Mutating a helical minibinder against an Hpt domain-containing protein

The starting design was a 63-residue minibinder that laid two helices across a largely helical face of its target, an Hpt domain-containing protein from Sulfuricurvum sp.

Target sequence: MMDNTLYIEGIDIKSALGRVAGNEKLLRKLLGRFVETQTDAITRIKTAIALNDLETAIRESHTIKGLAGNFGANTLFHNAETLEFLLREPMRDHLDEVLLTLEIEFKQIMKKITVSLAITEVSPQTNLQ

Starting design: PPPPPPPLTPEEREAKIAEALKVIGNFAKYIYERNPGKDTPEEIEREIRYMLELIIEVLEEEL

Structure prediction before any mutation:
């Protein structure tokens, strides 16, 4: 184990730690649950848009925006906010570009969280004795 | 096998509850203040409920 300091590129960890009163263990668990619960979020948004179910697409975009803000993922927050705003407008110019930008950032953040949590966990017990 | 950790004293348990309340309050304040006038009450409630449920799950593991 290299150390137990949580670092995730693209996430303002200090801001998020402030909200959990410095409780890094809690922050790690909350980040893990974010990954688990939102794995299919982009797929759900794309499906809702394809079905012209804008209410669902807006709701899902707002959920990503809120969670991104809570954990200090500021680029993801802004990308989700942009999509949410665009979905509320009658003309959705650049929708494909905005959605692709959100998807790329979302997948990068989810991967970075997952990798960081795996690296900084307590080492697995060795089974070779 | 290593011995289990001792159970929390009443003072330690009270401190963990106080920490949980502080964390819940910090998230609720942040959620409420982040987009003033842009989120509906239903959206704010949904965000707070999500964080409360996650925090409760972690607390169940520790308490």
């Amino acid at each position: 184990m290299m150390d137990n300091t949580l670092y995730i590129e693209g996430i303002d960890i200090k801001s998020a730690l402030g909200r959990v009163a410095g409780n890094e263990k809690l922050l790690r668990k909350l980040l893990g649950r974010f990954v688990e619960t939102q794995t299919d979020a982009i797929t759900r948004i794309k499906t809702a848009i394809a079905l012209n179910d804008l209410e669902t697409a807006i709701r899902e975009s707002h959920t990503i925006k809120g969670l991104a803000g809570n954990f200090g993922a500021n680029t993801l927050f802004h990308n989700a906010e942009t999509l949410e705003f665009l979905l509320r407008e009658p003309m959705r110019d650049h929708l494909d570009e905005v959605l692709l930008t959100l998807e790329i950032e979302f997948k990068q953040i989810m991967k970075k969280i997952t990798v960081s949590l795996a690296i900084t966990e307590v080492s697995p017990q060795t089974n070779l004795q | 096998p290593p011995p289990p950790p001792p159970p929390l004293t009443p003072e330690e348990r009270e401190a963990k509850i106080a920490e949980a309340l502080k964390v819940i309050g910090n998230f609720a304040k942040y959620i409420y203040e982040r987009n003033p006038g842009k989120d509906t009450p239903e959206e704010i409630e949904r965000e707070i409920r999500y964080m409360l449920e996650l925090i409760i799950e972690v607390l169940e593991e520790e308490l």

The binder's first helix lay along target R19, V20 and N70, its second crossed target L30, R33 and H62, and the loop between them reached target H62 and K65. All structures and effects described here were computational predictions for the interface, not measurements. Each design was compared with the template, the best design up to that point. Below, residues belong to the binder unless marked as the target's.

The first design combined D39T and V58W and was expected to reduce affinity. Loop residue D39 had hydrogen-bonded to target H62 and formed a salt bridge with target K65, while V58 had rested against target K29. The mutant could not be placed reliably, so lost charge and added bulk were only possible explanations. The template stayed.

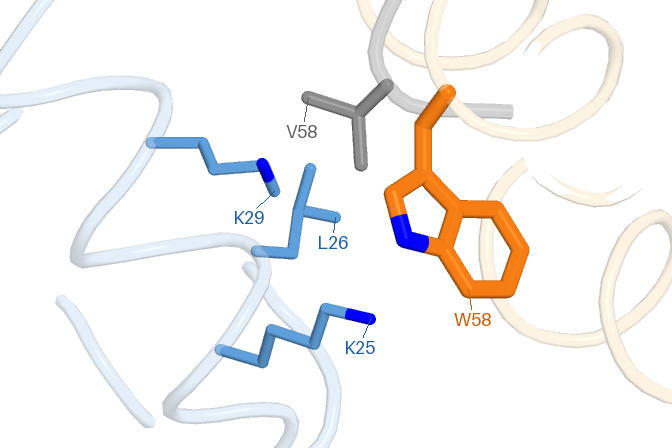
V58W near target K25, L26 and K29, overlaid on the earlier pose, with the old side chain gray, the new one orange and target residues blue. These views use one predicted model apiece and draw its polar contacts as dashes; the description keeps to bonds found in a majority of the models.

Y50L, in the second helix, was expected to enhance affinity. Tyrosine had hydrogen-bonded to target T37 and touched target L67, whereas leucine met target T63. L54 also lost contact with target L30. The contacts did not explain the gain, though a smaller side chain may have fitted more easily. This design became the template.

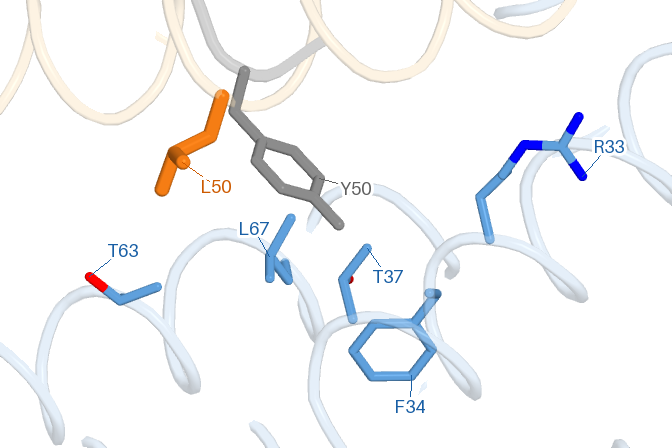
Y50L near target T37, T63 and L67.

Together, R34A, D39N and R46Q were expected to reduce affinity sharply, and were discarded. R34 had hydrogen-bonded to target N70 and touched target F77, which alanine would be too short to do. D39 had only grazed the target, and R46 had sat against the like-charged target R59. No dependable binding pose emerged to single out a cause.

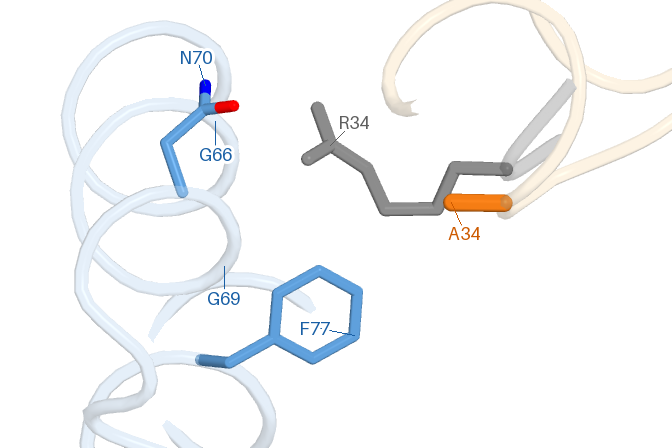
R34A near target G66, G69, N70 and F77.

V23F with R46I was predicted to cause a large drop in affinity, leaving the template in place. V23 had nestled against target V20 and L26, where a ring might have been too bulky, and R46 had contacted target R59. This remained speculation because the mutant's placement was uncertain.

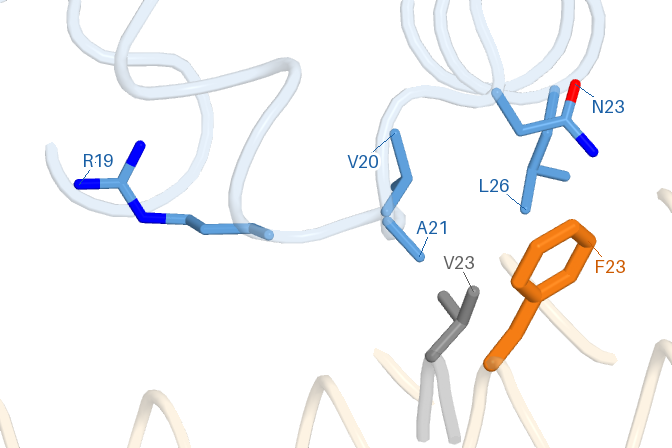
V23F near target V20, A21 and L26.

The pair E47H and M51I was expected to reduce affinity and was not kept. Histidine preserved the hydrogen bond from position 47 to target H62 and added contact with target G66. Isoleucine, however, only brushed target N70 and F71, which M51 had lain against, suggesting that methionine's reach mattered.

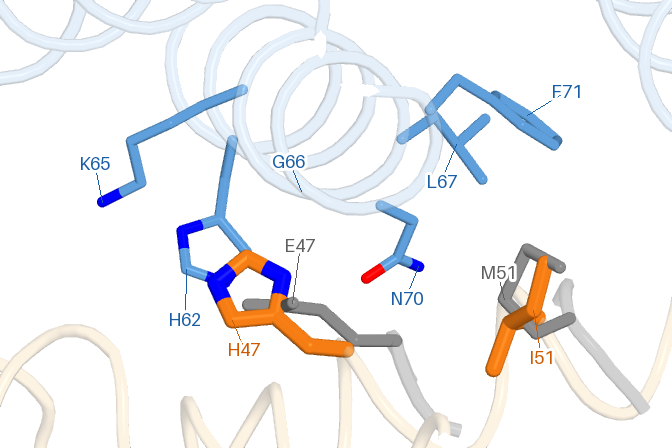
E47H and M51I near target H62, G66, N70 and F71.

For E19K with D39R, the expectation was reduced affinity, so the template stood. Lysine gave up the hydrogen bond from E19 to target N23. Arginine leaned on target H62, which D39 had hardly reached, and new hydrogen bonds joined R34 to the backbone of target G66 and N35 to target E81. These gains apparently did not offset the costs of reversing both charges.

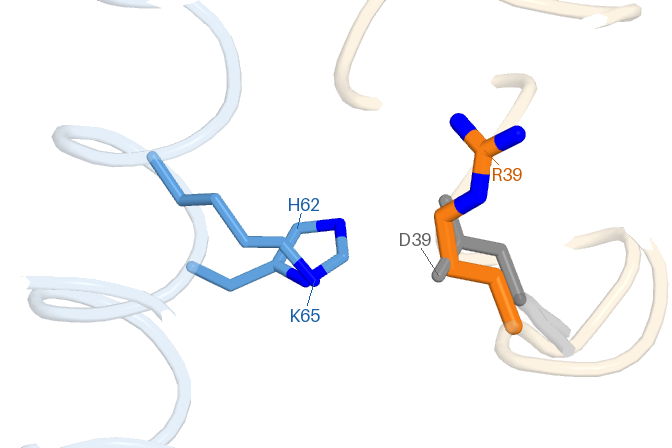
D39R near target H62 and K65.

E61D and E62I, near the end of the second helix, were expected to reduce affinity greatly and were dropped. The glutamates had formed salt bridges with target R33 and K29, respectively. No trustworthy pose was obtained, but shortening one acid and removing the other plausibly disrupted those pairings.

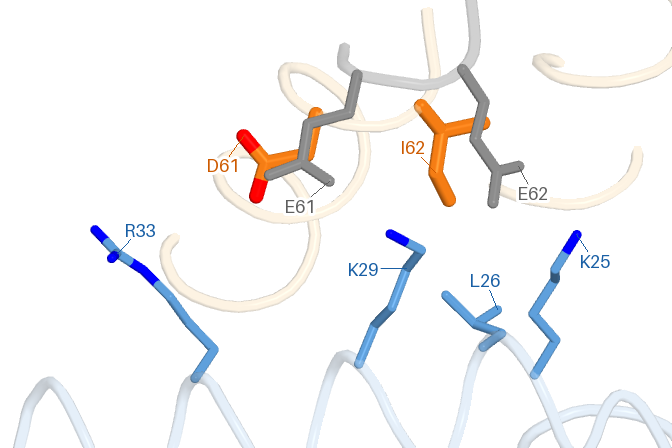
E61D and E62I near target K29 and R33.

E19Q and F27Y were expected to leave affinity about the same. Glutamine still hydrogen-bonded to target N23, and tyrosine covered target R19, V20 and N70 as phenylalanine had. An amide at 19 and an extra hydroxyl at 27 thus seemed tolerable, but the template was retained.

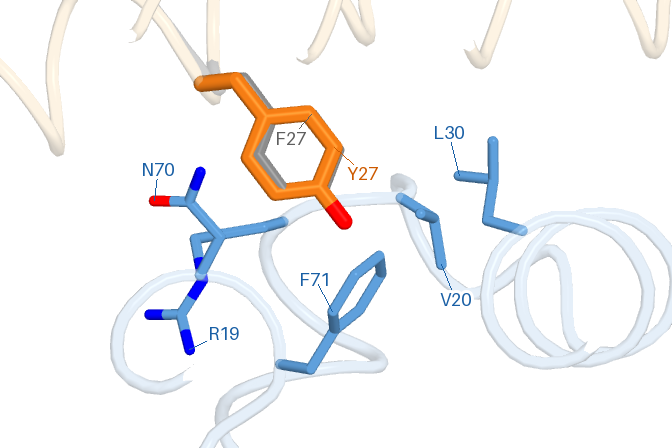
F27Y near target R19, V20 and N70.

A design carrying K22L, F27H and E43F was expected to reduce affinity substantially and was set aside. K22 had touched target A21, F27 had covered target R19, V20 and N70, and E43 had formed a salt bridge with target R88. A more polar ring at 27 or the missing acid could have hurt, but the complex was too uncertain to tell.

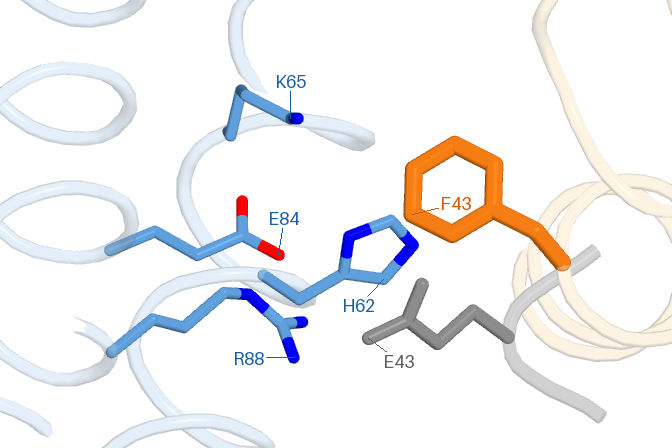
E43F near target H62, E84 and R88.

Enhanced affinity was expected from Y30F with E45A, which became the template. Phenylalanine lost tyrosine's hydrogen bond to the backbone of target G69 but stayed against target R19 and G69 and added target N70. L54 also gained contact with target F71. Position 45 had no lasting target contact in either form. Closer packing may have helped, though neither mutation was tested alone.

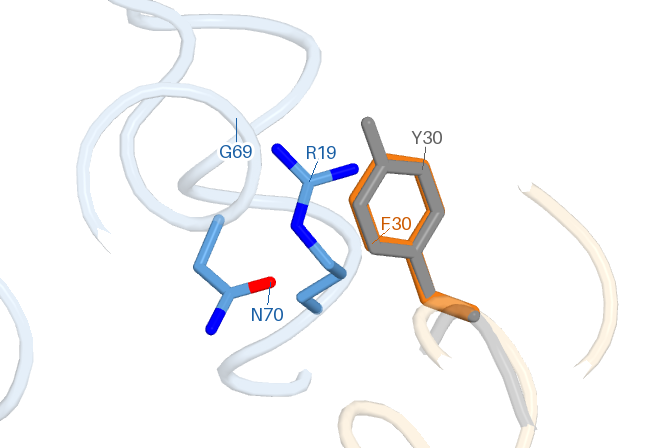
Y30F near target R19, G69 and N70.

K29E with L54M was expected to enhance affinity, and both were carried forward. Methionine kept leucine's contact with target R33 and exchanged target F71 for target L67, perhaps because its flexible chain fitted this nonpolar patch better. Position 29 stayed off the interface, although its new negative charge might have suited the basic target face.

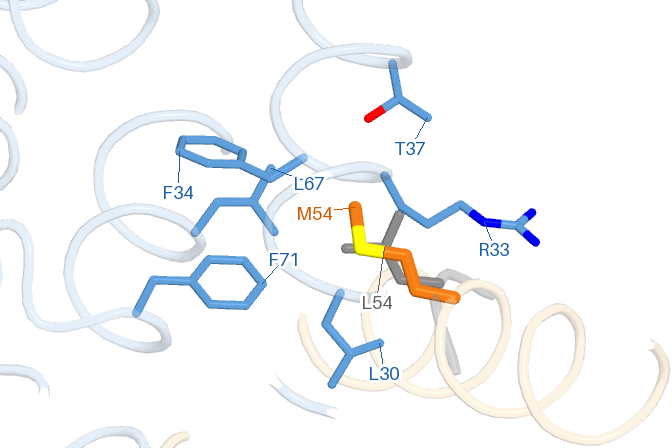
L54M near target R33, L67 and F71.

Combining L21I, P36K and V58I was expected to enhance affinity and gave the next template. Positions 21 and 36 made no stable target contact. V58 had touched target L26 and K29, and the slightly larger isoleucine also reached target L30 and R33, a plausible source of the gain. Elsewhere, F27 reached target L30, R34 hydrogen-bonded to the backbone of target G66 and D39 to target H62, while E43 drew away from that histidine.

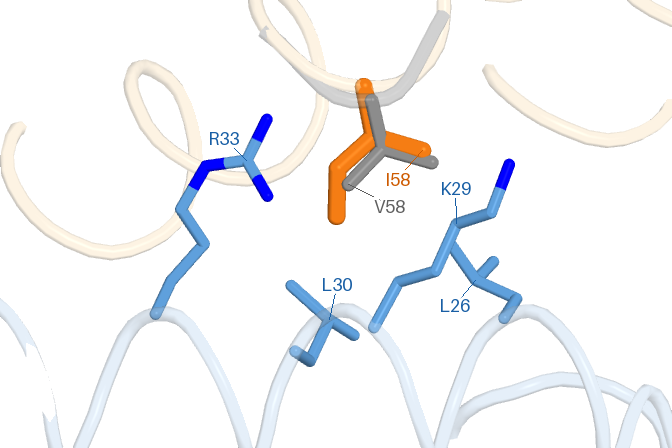
V58I near target L26, K29, L30 and R33.

D39M with E47A was expected to reduce affinity markedly and was not adopted. Methionine replaced the hydrogen bond to target H62 with simple packing, position 47 barely met the target before or after, and I58 lost target R33. Removing both acids near target K65 may have cost more than these modest changes suggested.

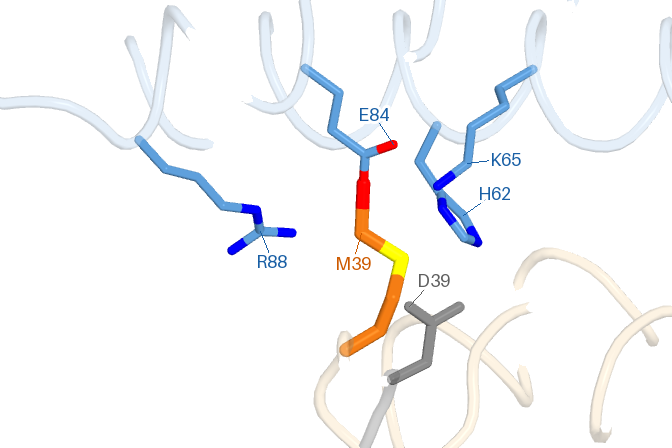
D39M near target H62 and K65.

The mutations E19W, F30W and E57F were expected to reduce affinity, and the template remained. W19 touched target A21 instead of hydrogen-bonding to target N23, and W30 lay on target R19 just as F30 had. F57 contacted target R33 without a salt bridge, and E61 lost its own bridge to that arginine. The rings seemed poor substitutes for these polar interactions.

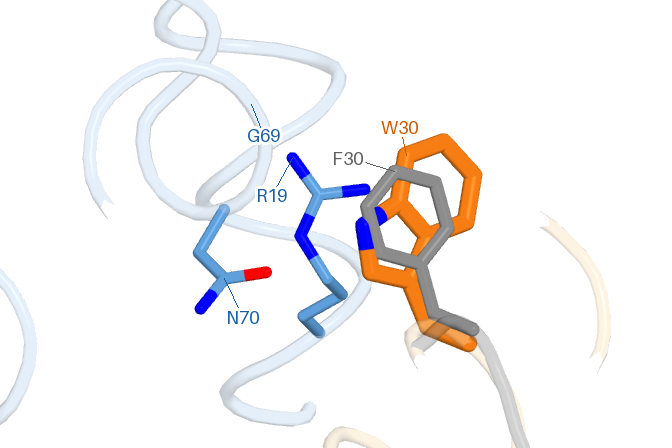
F30W near target R19, G69 and N70.

With E19H, V23M and R34Q, a steep fall in affinity was expected, and none was kept. Histidine maintained the hydrogen bond to target N23, and methionine added target A21 to valine's contacts. Glutamine, though, lost the hydrogen bonds R34 had made to target G66 and N70 and its packing against target G69 and F77, making it the likeliest cause.

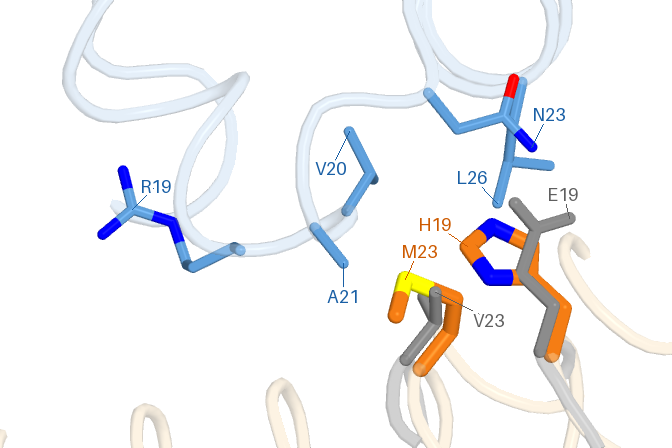
V23M and E19H near target V20, A21, N23 and L26.

F27D with D39W was expected to reduce affinity severely and was rejected. Aspartate only skimmed target R19 and N70, abandoning the nonpolar target V20 and L30 that the ring had covered, and other first-helix contacts loosened. Tryptophan spread over target H62, K65 and G66 without the hydrogen bond D39 had made, and apparently could not compensate.

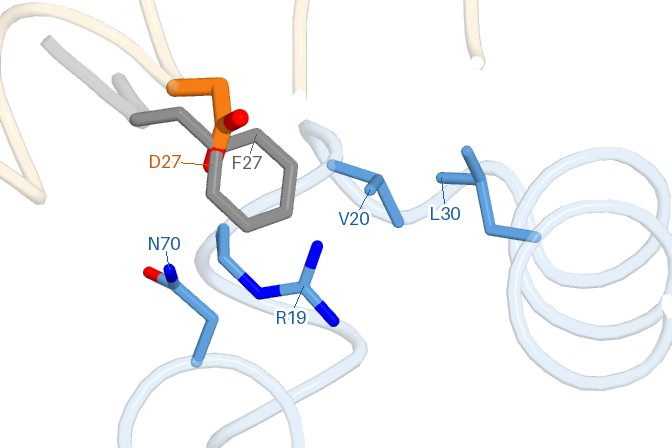
F27D near target R19, V20, L30 and N70.

D39Y alone was expected to have little effect on affinity, so the template was unchanged. Tyrosine traded the hydrogen bond to target H62 for bonds to target K65 and E84 and lay against target H62 and E84, while F27 lost target L30. Position 39 therefore did not appear to require a negative charge.

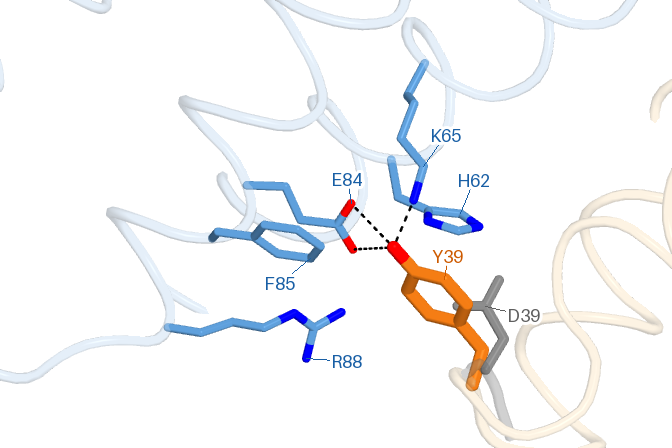
D39Y near target H62, K65 and E84.

N26Y, R34V and E47L together were expected to reduce affinity considerably and were not retained. Tyrosine touched target R19 and A21 but lost asparagine's hydrogen bond to the backbone of target R19. Valine kept none of the contacts of R34, and I31 and M51 lost target N70 and F71, respectively. Closer packing of L47 on target H62 and G66 seemingly could not repay those losses.

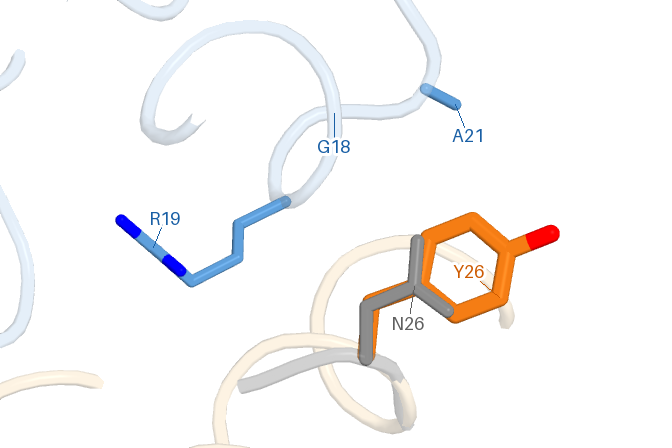
N26Y near target G18, R19 and A21.

I31L, E43K and E57Q were expected to reduce affinity by a wide margin and were not taken forward. Leucine touched target N70 as isoleucine had. Lysine, however, put a positive charge beside target R88 where E43 had formed a salt bridge, and glutamine reduced the bridge to target R33 to a hydrogen bond. Poorer charge matching was the probable explanation.

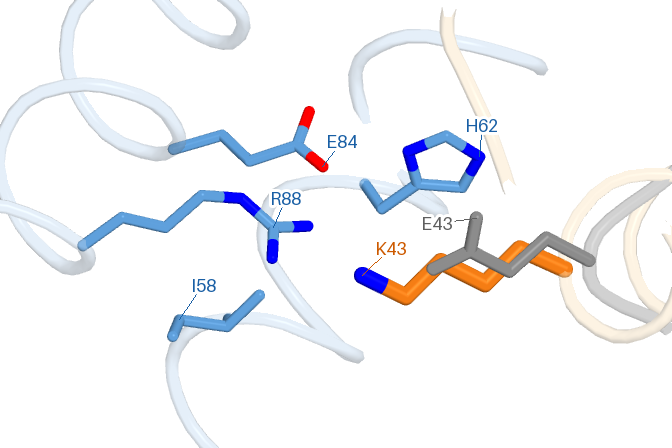
E43K near target H62, E84 and R88.

The best design carried L21I, K29E, Y30F, P36K, E45A, Y50L, L54M and V58I. Its interface was modelled with confidence, and it was expected to enhance affinity greatly over the start.

Final design: PPPPPPPLTPEEREAKIAEAIKVIGNFAEFIYERNKGKDTPEEIAREIRLMLEMIIEILEEEL

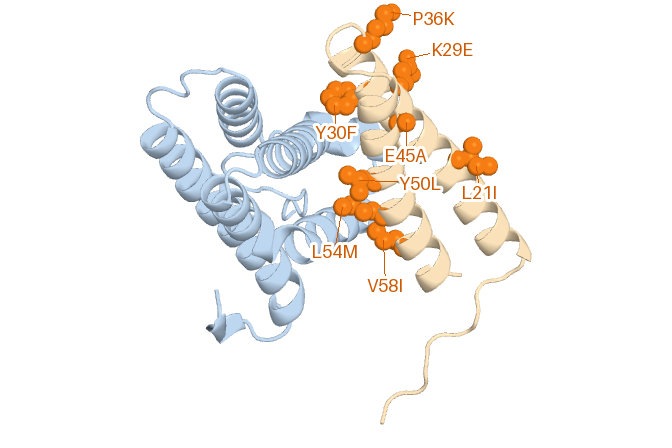
The final complex, with the target pale blue, the binder pale orange and the mutated side chains as orange spheres.

Overall, the predictions favored a nonpolar center: valine at 23 and an aromatic ring at 27 over target V20, methionine at 51 against target N70 and F71, and methionine at 54 and isoleucine at 58 around target L30. Leucine was preferred to tyrosine at 50, and phenylalanine at 30 lay along target R19. Around this center they favored R34 reaching target G66 and N70, N26 bonding to the backbone of target R19, and hydrogen-bonding side chains at 19 and 39. Glutamates suited position 43 opposite target R88, positions 57 and 61 opposite target R33, and position 62 opposite target K29. Shortening R34, removing or reversing those acids, putting a charge at 27, and adding large rings at 23 or 58 all accompanied weaker predicted binding, although each was tested only alongside other mutations.